# Mutating a minibinder against a RidA family protein

The target is a RidA family protein from Actinomycetes. Its binding site is an alanine-rich surface formed by helices and neighboring loops.

Target sequence: MVSTSHNPADTQPPAPGFAHATSATGSRIIHISGQVGTDASGRVVAGGLAAQTTQALLNLGRALEAAGGKAADLVSVRFYVVDWDPSKFEALGAAGAAARVHYEFPETAVTLVGVAALFTPEHLIEIEGVAVAD

Starting binder, 74 residues: DDLVEETVYITVRKDGSQIVRDADGNEVARYDAADNDIYVIDSYYYPYFADIVEAINELLGEEGTYVFRVRRRR

Folding the sequences together gives this model.
Amino acid sequence: MVSTSHNPADTQPPAPGFAHATSATGSRIIHISGQVGTDASGRVVAGGLAAQTTQALLNLGRALEAAGGKAADLVSVRFYVVDWDPSKFEALGAAGAAARVHYEFPETAVTLVGVAALFTPEHLIEIEGVAVAD
Amino acid sequence: DDLVEETVYITVRKDGSQIVRDADGNEVARYDAADNDIYVIDSYYYPYFADIVEAINELLGEEGTYVFRVRRRR
């Protein structure tokens, strides 16, 4: 079931792809483990943060499909970015646009935080999500 | 029917950098081996970025010029 975005009229306007809250009704909650920028062979893709973010979002869509959901069922995502600074925001935006070619992710609730490290030193980003489906 | 396709030409240099060009020879993206980063030069190619990333990764360790089809959703 498609989620609904909720943005208070008297607060900061949401950034593209972001909603202040999302809600959905459905019979199943799908938790998607953090996805990283690895290809089908398990190699970390070359191309830095933009490439790894793109691949992680594609992996998120694949994991969602494996659980019987679809891109429109996504209600929230969390981005964990190594050594975050605001200059990296453009790379995430480019990756989001690219990934939406393959998985039409809706506006979701979004959290982004910087972290000191991820499980493997080569990983620059990890993305987890929650979806609601029937 | 949902996909639009473009042809790109990717030249892999000896230093491992890769230059992505359209059919007219214009640089549209680049992989910088020293930085391990991909730059999109022509914003028209942002929707094709996932396929460009895949093509660049396929060519790691190669040298020469290669032809790829890259796709976007209409």

The site includes the target's V45–G48 loop, helical residues around A51, A94 and V101, and E104 just beyond. Below, residues belong to the binder unless assigned to the target. Each mutant is built on and compared with the template, the best design so far. All structures and binding outcomes are computed, and none has been tested in the laboratory.

## 1. I38V, R72K, R73K

Problem: Verdict on I38V with R72K and R73K?

Solution: Predicted to be detrimental. In the template, I38 in strand 4 packs against target G47. In strand 5, R72 grazes target V101, while R73 hydrogen-bonds to that residue's backbone and rests against it and target E104. The mutant has no reliable pose, and no single mutation can be blamed.

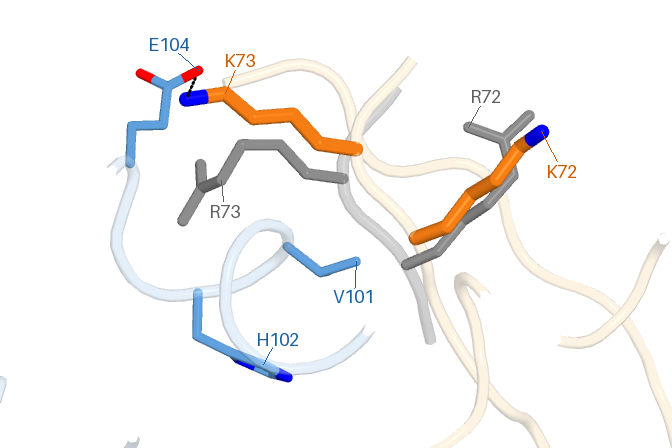
R73K and R72K near target V101, H102 and E104, with old side chains gray, new ones orange and target residues blue. Throughout, dashed lines are the polar contacts of just the one model drawn; the text goes by what most predictions agree on, which may be fewer bonds.

## 2. Y31E

Problem: Claim: Y31E makes a better binder than the template. Agree or disagree?

Solution: Disagree; it is predicted to bind worse. Y31 in strand 3 lies against target A46, and the mutant's placement is uncertain. A charged glutamate is probably a poor substitute for a ring covering alanine's methyl group.

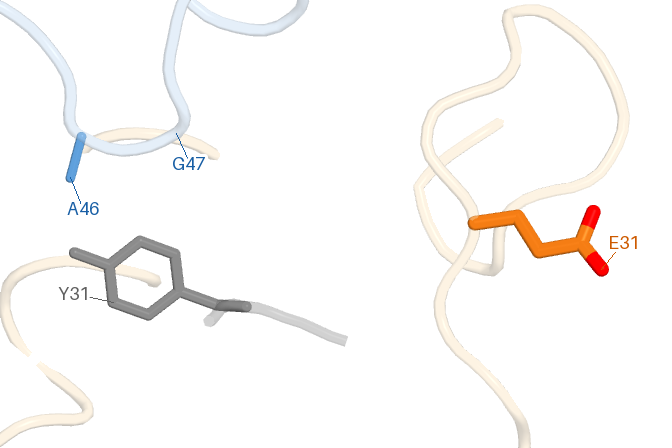
Y31E overlaid on the template's pose, beside target A46 and G47.

## 3. V12F, D37S, N57R

Problem: Would V12F, D37S and N57R together hurt the binder's grip?

Solution: Yes, weaker binding is expected. V12 in strand 1 has no stable target contact, and D37 in strand 4 only brushes the target. N57 in the helix packs on target V45 and A46 and hydrogen-bonds to the latter's backbone. Arginine might disrupt that fit, but the mutant yields no dependable pose to check.

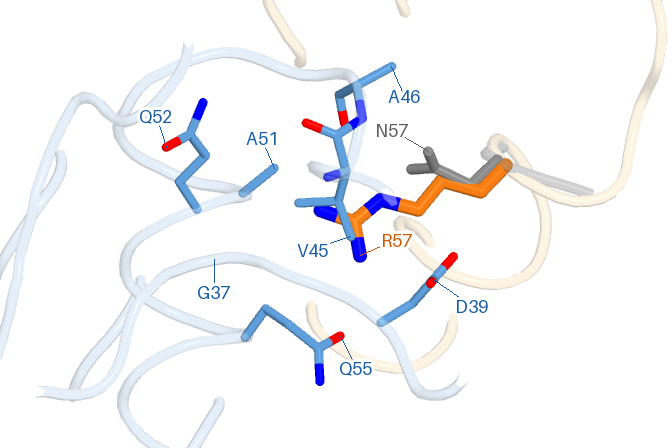
N57R overlaid on the template's pose, near target V45, A46 and A51.

## 4. D37Y, V53I, R72Y

Problem: Does combining D37Y, V53I and R72Y improve binding, or is it a liability?

Solution: It is a predicted liability. V53 in the helix meets target A51, while D37 and R72 sit at the interface's fringe. Added bulk at 37 or 53 could crowd the site, although without a credible pose this is conjecture.

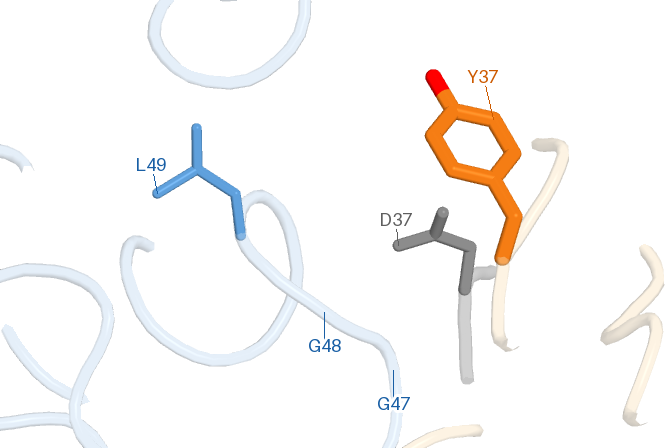
D37Y overlaid on the template's pose, beside target G47, G48 and L49.

## 5. Y46W, F49M, N57M

Problem: Verdict on Y46W with F49M and N57M?

Solution: Detrimental, by prediction. All are in the helix, where Y46 contacts target A94 and F49 contacts target A50 and A98. Methionine cannot form asparagine's side-chain hydrogen bonds, and tryptophan needs more room than tyrosine. The mutant's pose is unresolved, and the effects cannot be separated.

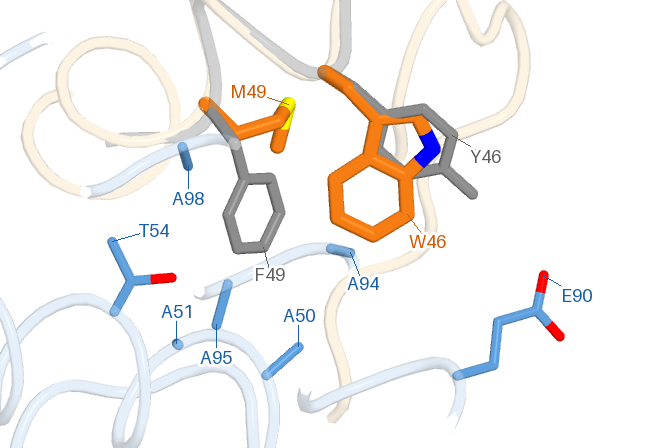
Y46W and F49M overlaid on the template's pose, near target A50, A94 and A98.

## 6. R72Y

Problem: Claim: R72Y alone beats the template. Agree or disagree?

Solution: Disagree; predicted binding is about equal. Tyrosine packs against target V101, which arginine only skimmed, but neighboring R73 loses its hydrogen bond and its packing on target V101 and E104. Gain and loss seem to cancel, and the template stays.

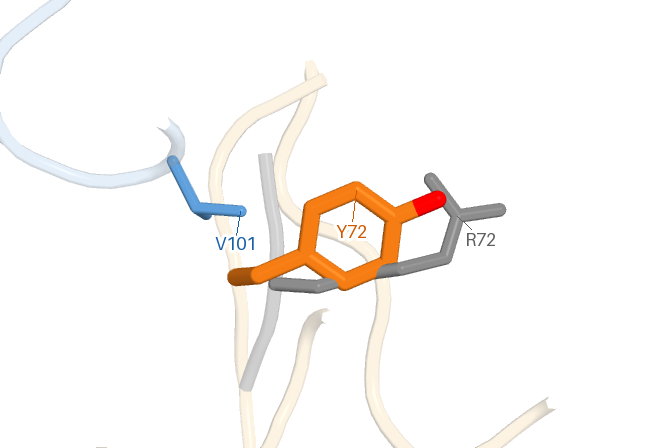
R72Y beside target V101.

## 7. N36H, I38V, R72E

Problem: Would N36H, I38V and R72E together hurt the grip?

Solution: Yes, they are expected to weaken it. N36 in strand 4 hydrogen-bonds to the backbone of target G47 and pairs backbone to backbone with target G48. Histidine might disturb this arrangement, but I38 and R72 change too, and no trustworthy pose emerges.

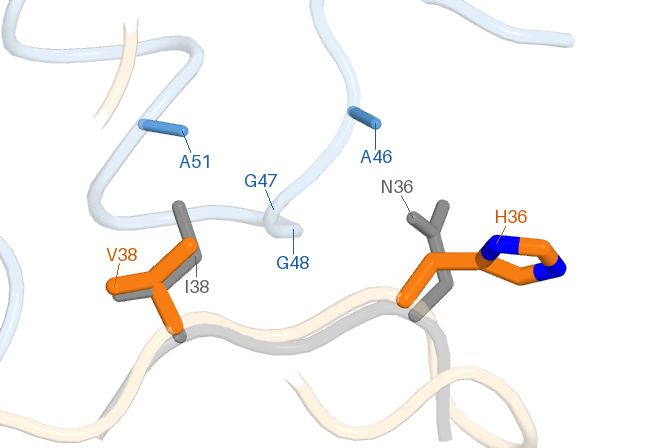
N36H and I38V overlaid on the template's pose, near target A46, G47 and G48.

## 8. I38V

Problem: Does I38V alone improve binding, or is it a liability?

Solution: It is a computed liability. Valine is one carbon smaller than isoleucine, and the mutant has no well-defined pose. Target G47 lacks a side chain, so the binder probably needs the extra reach to pack against it. This mutation could be enough to explain mutants 1 and 7.

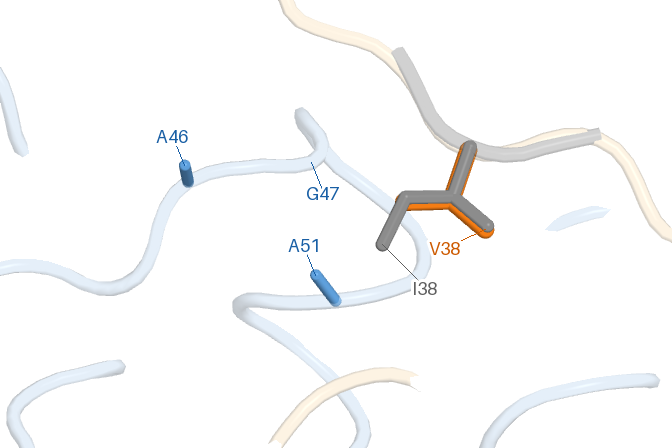
I38V overlaid on the template's pose, near target A46, G47 and A51.

## 9. F49S

Problem: Verdict on F49S?

Solution: Predicted to be detrimental. The ring of F49 covers target A50 and A98, whereas the serine mutant cannot be placed reliably. A small polar side chain likely leaves this nonpolar patch uncovered.

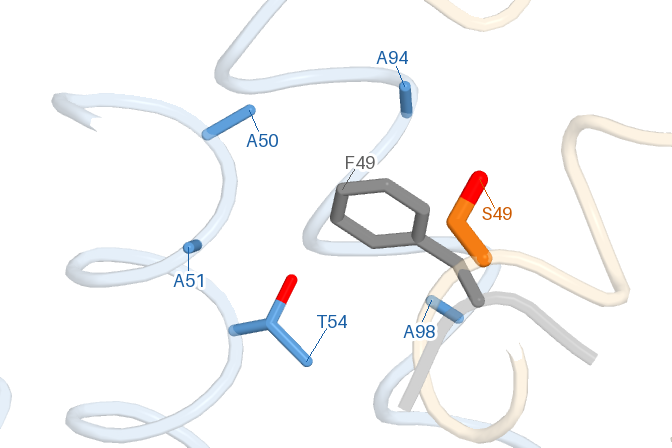
F49S near target A50, A94 and A98.

## 10. Y46A

Problem: Claim: Y46A is a better binder than the template. Agree or disagree?

Solution: Agree, it is predicted to bind better. Tyrosine packs on target A94, while alanine keeps no consistent target contact, so the contacts do not explain the gain. Alanine may stabilize the helix or relieve crowding. This mutant becomes the template.

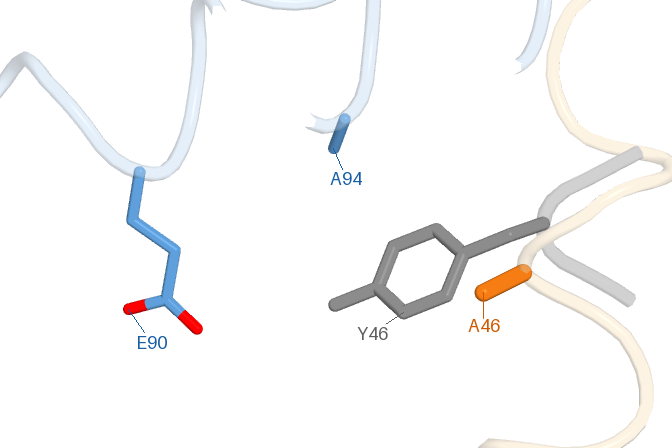
Y46A near target E90 and A94.

## 11. D37S, I38Y, V53Y

Problem: Would D37S, I38Y and V53Y together hurt the grip?

Solution: Yes, predicted binding is far weaker. I38 and V53 already fit against target G47 and A51, with D37 at the edge. Tyrosines may be too large for such close packing, but the mutant has no convincing pose and the cause is not isolated.

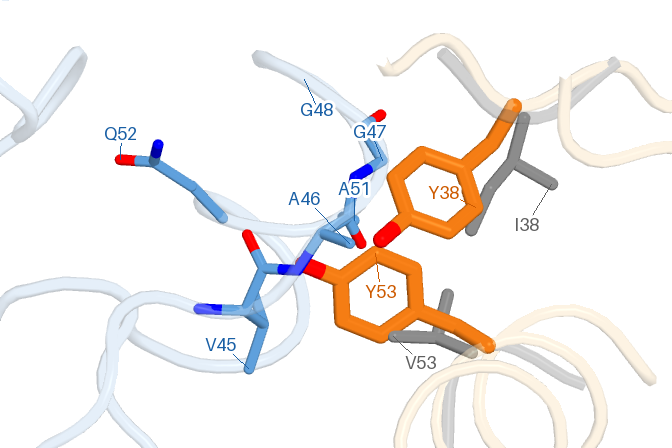
V53Y and I38Y overlaid on the template's pose, near target V45, G47 and A51.

## 12. D37E

Problem: Does D37E improve binding, or is it a liability?

Solution: It improves predicted binding. Glutamate keeps the negative charge and adds a methylene group, yet it brushes target G47 and G48 just as aspartate does. The contacts offer no explanation. D37E joins Y46A in the template.

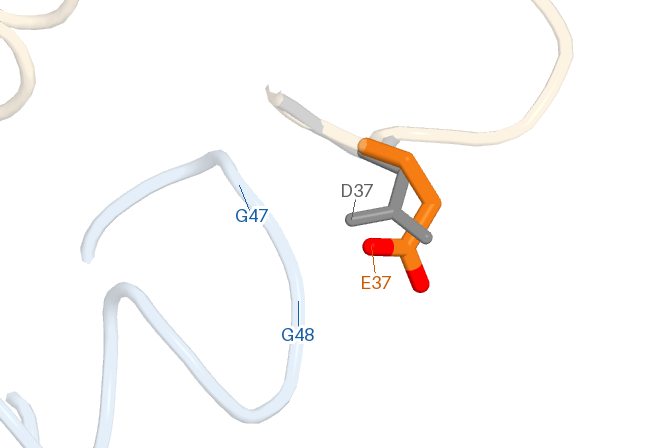
D37E beside target G47 and G48.

## 13. N36Q, E37R, P47V

Problem: Verdict on N36Q with E37R and P47V?

Solution: Strongly detrimental, by prediction. The mutations lengthen the side chain that bonds to target G47, reverse the adjacent charge, and replace a helix proline that grazes target A98 and V101. Any of these could matter, and the mutant's position on the target is uncertain.

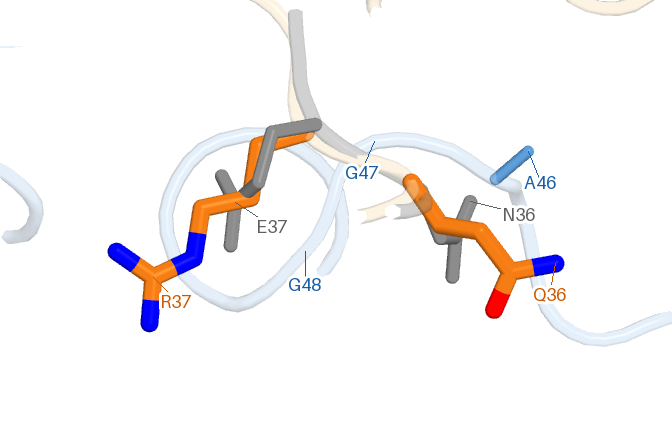
N36Q and E37R near target A46, G47 and G48.

## 14. R72N

Problem: Claim: R72N binds better than the template. Agree or disagree?

Solution: Agree, stronger binding is predicted. Asparagine, like arginine, only skims target V101, and binder A50 loses its packing on target A98, so the contacts do not account for the gain. A shorter, neutral side chain may simply suit this edge. R72N is carried forward.

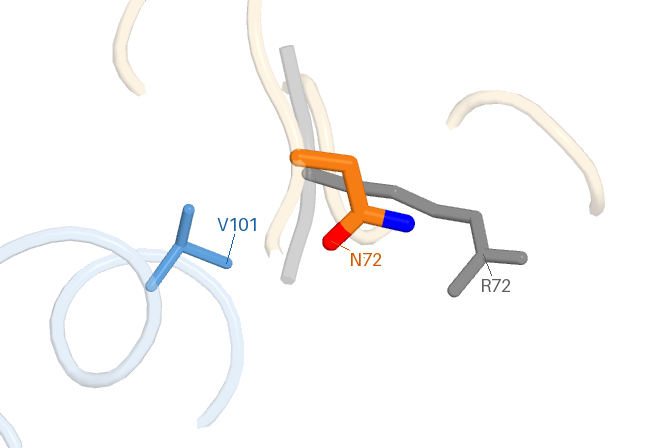
R72N beside target V101.

## 15. N36D

Problem: Would N36D hurt the grip?

Solution: No, binding is expected to hold steady. Aspartate has nearly asparagine's shape and keeps both the hydrogen bond to target G47 and the backbone pairing with target G48. Geometry appears to matter more than charge here. The template is unchanged.

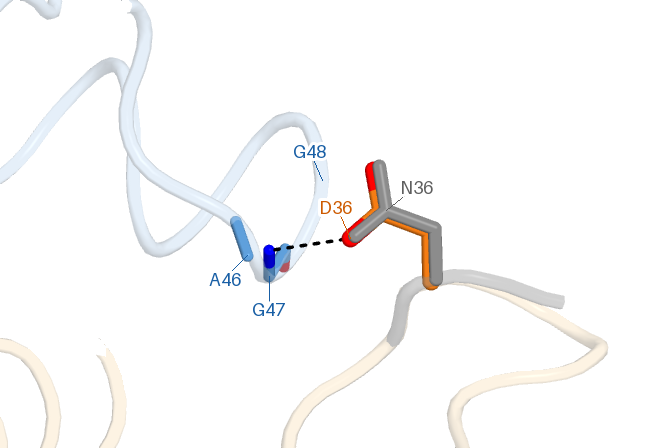
N36D near target A46, G47 and G48.

## 16. F49L

Problem: Does F49L improve binding, or is it a liability?

Solution: Neither; it is predicted to be neutral. In this template F49 touches target A50, A51, T54 and A98, whereas leucine packs on target A94 instead. Binder A46 also reaches target A94, Y31 gains packing on target G47, and I38 forms a backbone hydrogen bond with that glycine. These gains plausibly offset the lost ring, and the template stays.

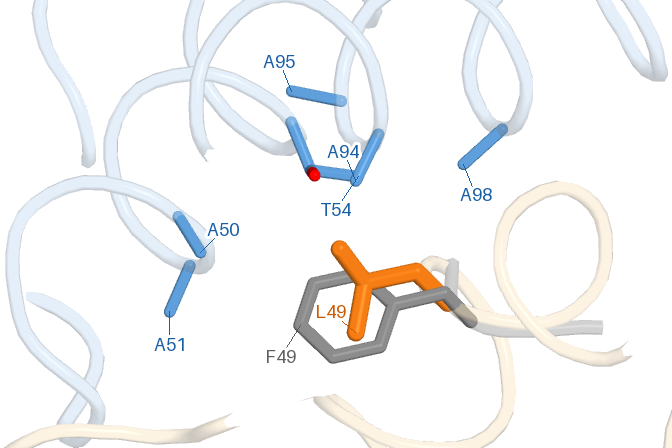
F49L among target A50, T54, A94 and A98.

## 17. L60Q

Problem: Verdict on L60Q?

Solution: Predicted to be detrimental. L60, in the loop after the helix, packs against target A46, but glutamine hardly reaches it. As with Y31E, a polar replacement seems to cover this alanine poorly.

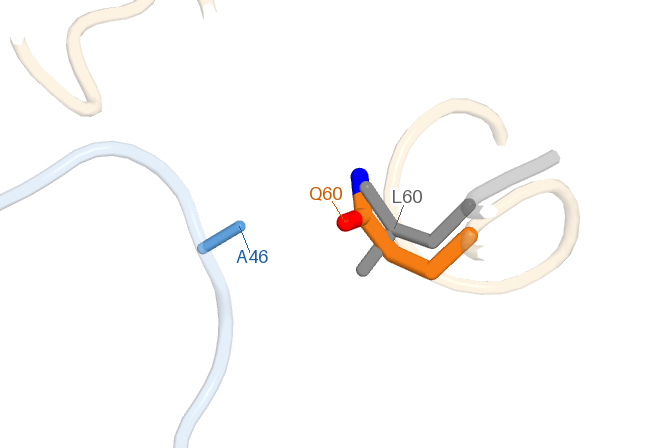
L60Q beside target A46.

## 18. N36D, Y48Q, F49L

Problem: Claim: N36D, Y48Q and F49L together beat the template. Agree or disagree?

Solution: Agree, the mutant is predicted to bind better. D36 keeps its hydrogen bonds, and L49 moves onto target A94, with the same accompanying gains as in mutant 16. Helix position 48 has no lasting target contact as either residue. Since N36D and F49L are each neutral alone, the benefit could come from Y48Q or from the combination. All are kept.

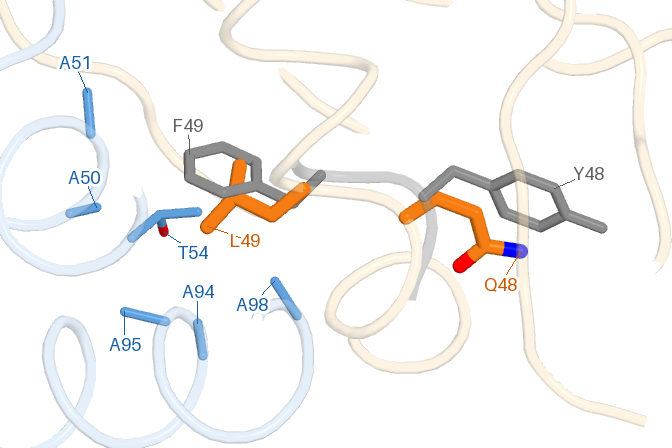
F49L and Y48Q near target A50, A94 and A98.

## What this target wants

Mutant 18 is the best design overall, carrying N36D, D37E, Y46A, Y48Q, F49L and R72N. Its interface is modeled with confidence, and its predicted binding is far better than that of the starting binder.

Final sequence: DDLVEETVYITVRKDGSQIVRDADGNEVARYDAADDEIYVIDSYYAPQLADIVEAINELLGEEGTYVFRVRNRR

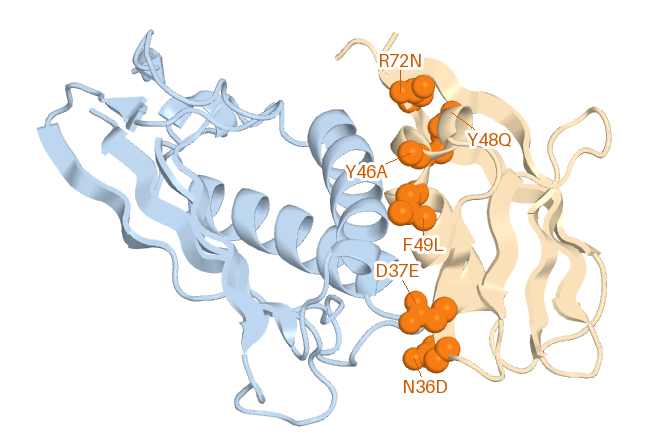
The final complex, with the target pale blue, the binder pale orange and side chains that differ from the start shown as orange spheres.

The predictions favor close packing and backbone hydrogen bonds around the target's V45–G48 loop. Y31 and L60 supply nonpolar cover for target A46, and N57 hydrogen-bonds to its backbone. Asparagine or aspartate at 36 bonds to target G47 and G48, while isoleucine at 38 has the reach to pack on target G47.

Along the helix, the models favor small alanine at 46 and a sizable hydrophobe, leucine or phenylalanine, at 49, with V53 against target V45 and A51. R73 holds the far edge through a hydrogen bond to target V101 and a salt bridge with target E104. Glutamate at 37 and asparagine at 72 are preferred despite little direct contact.

The predictions argue against polar replacements at 31, 49 and 60, and against shortening I38. Bulkier residues at 38, 53 and 57 also look risky, although they are tested only alongside other mutations.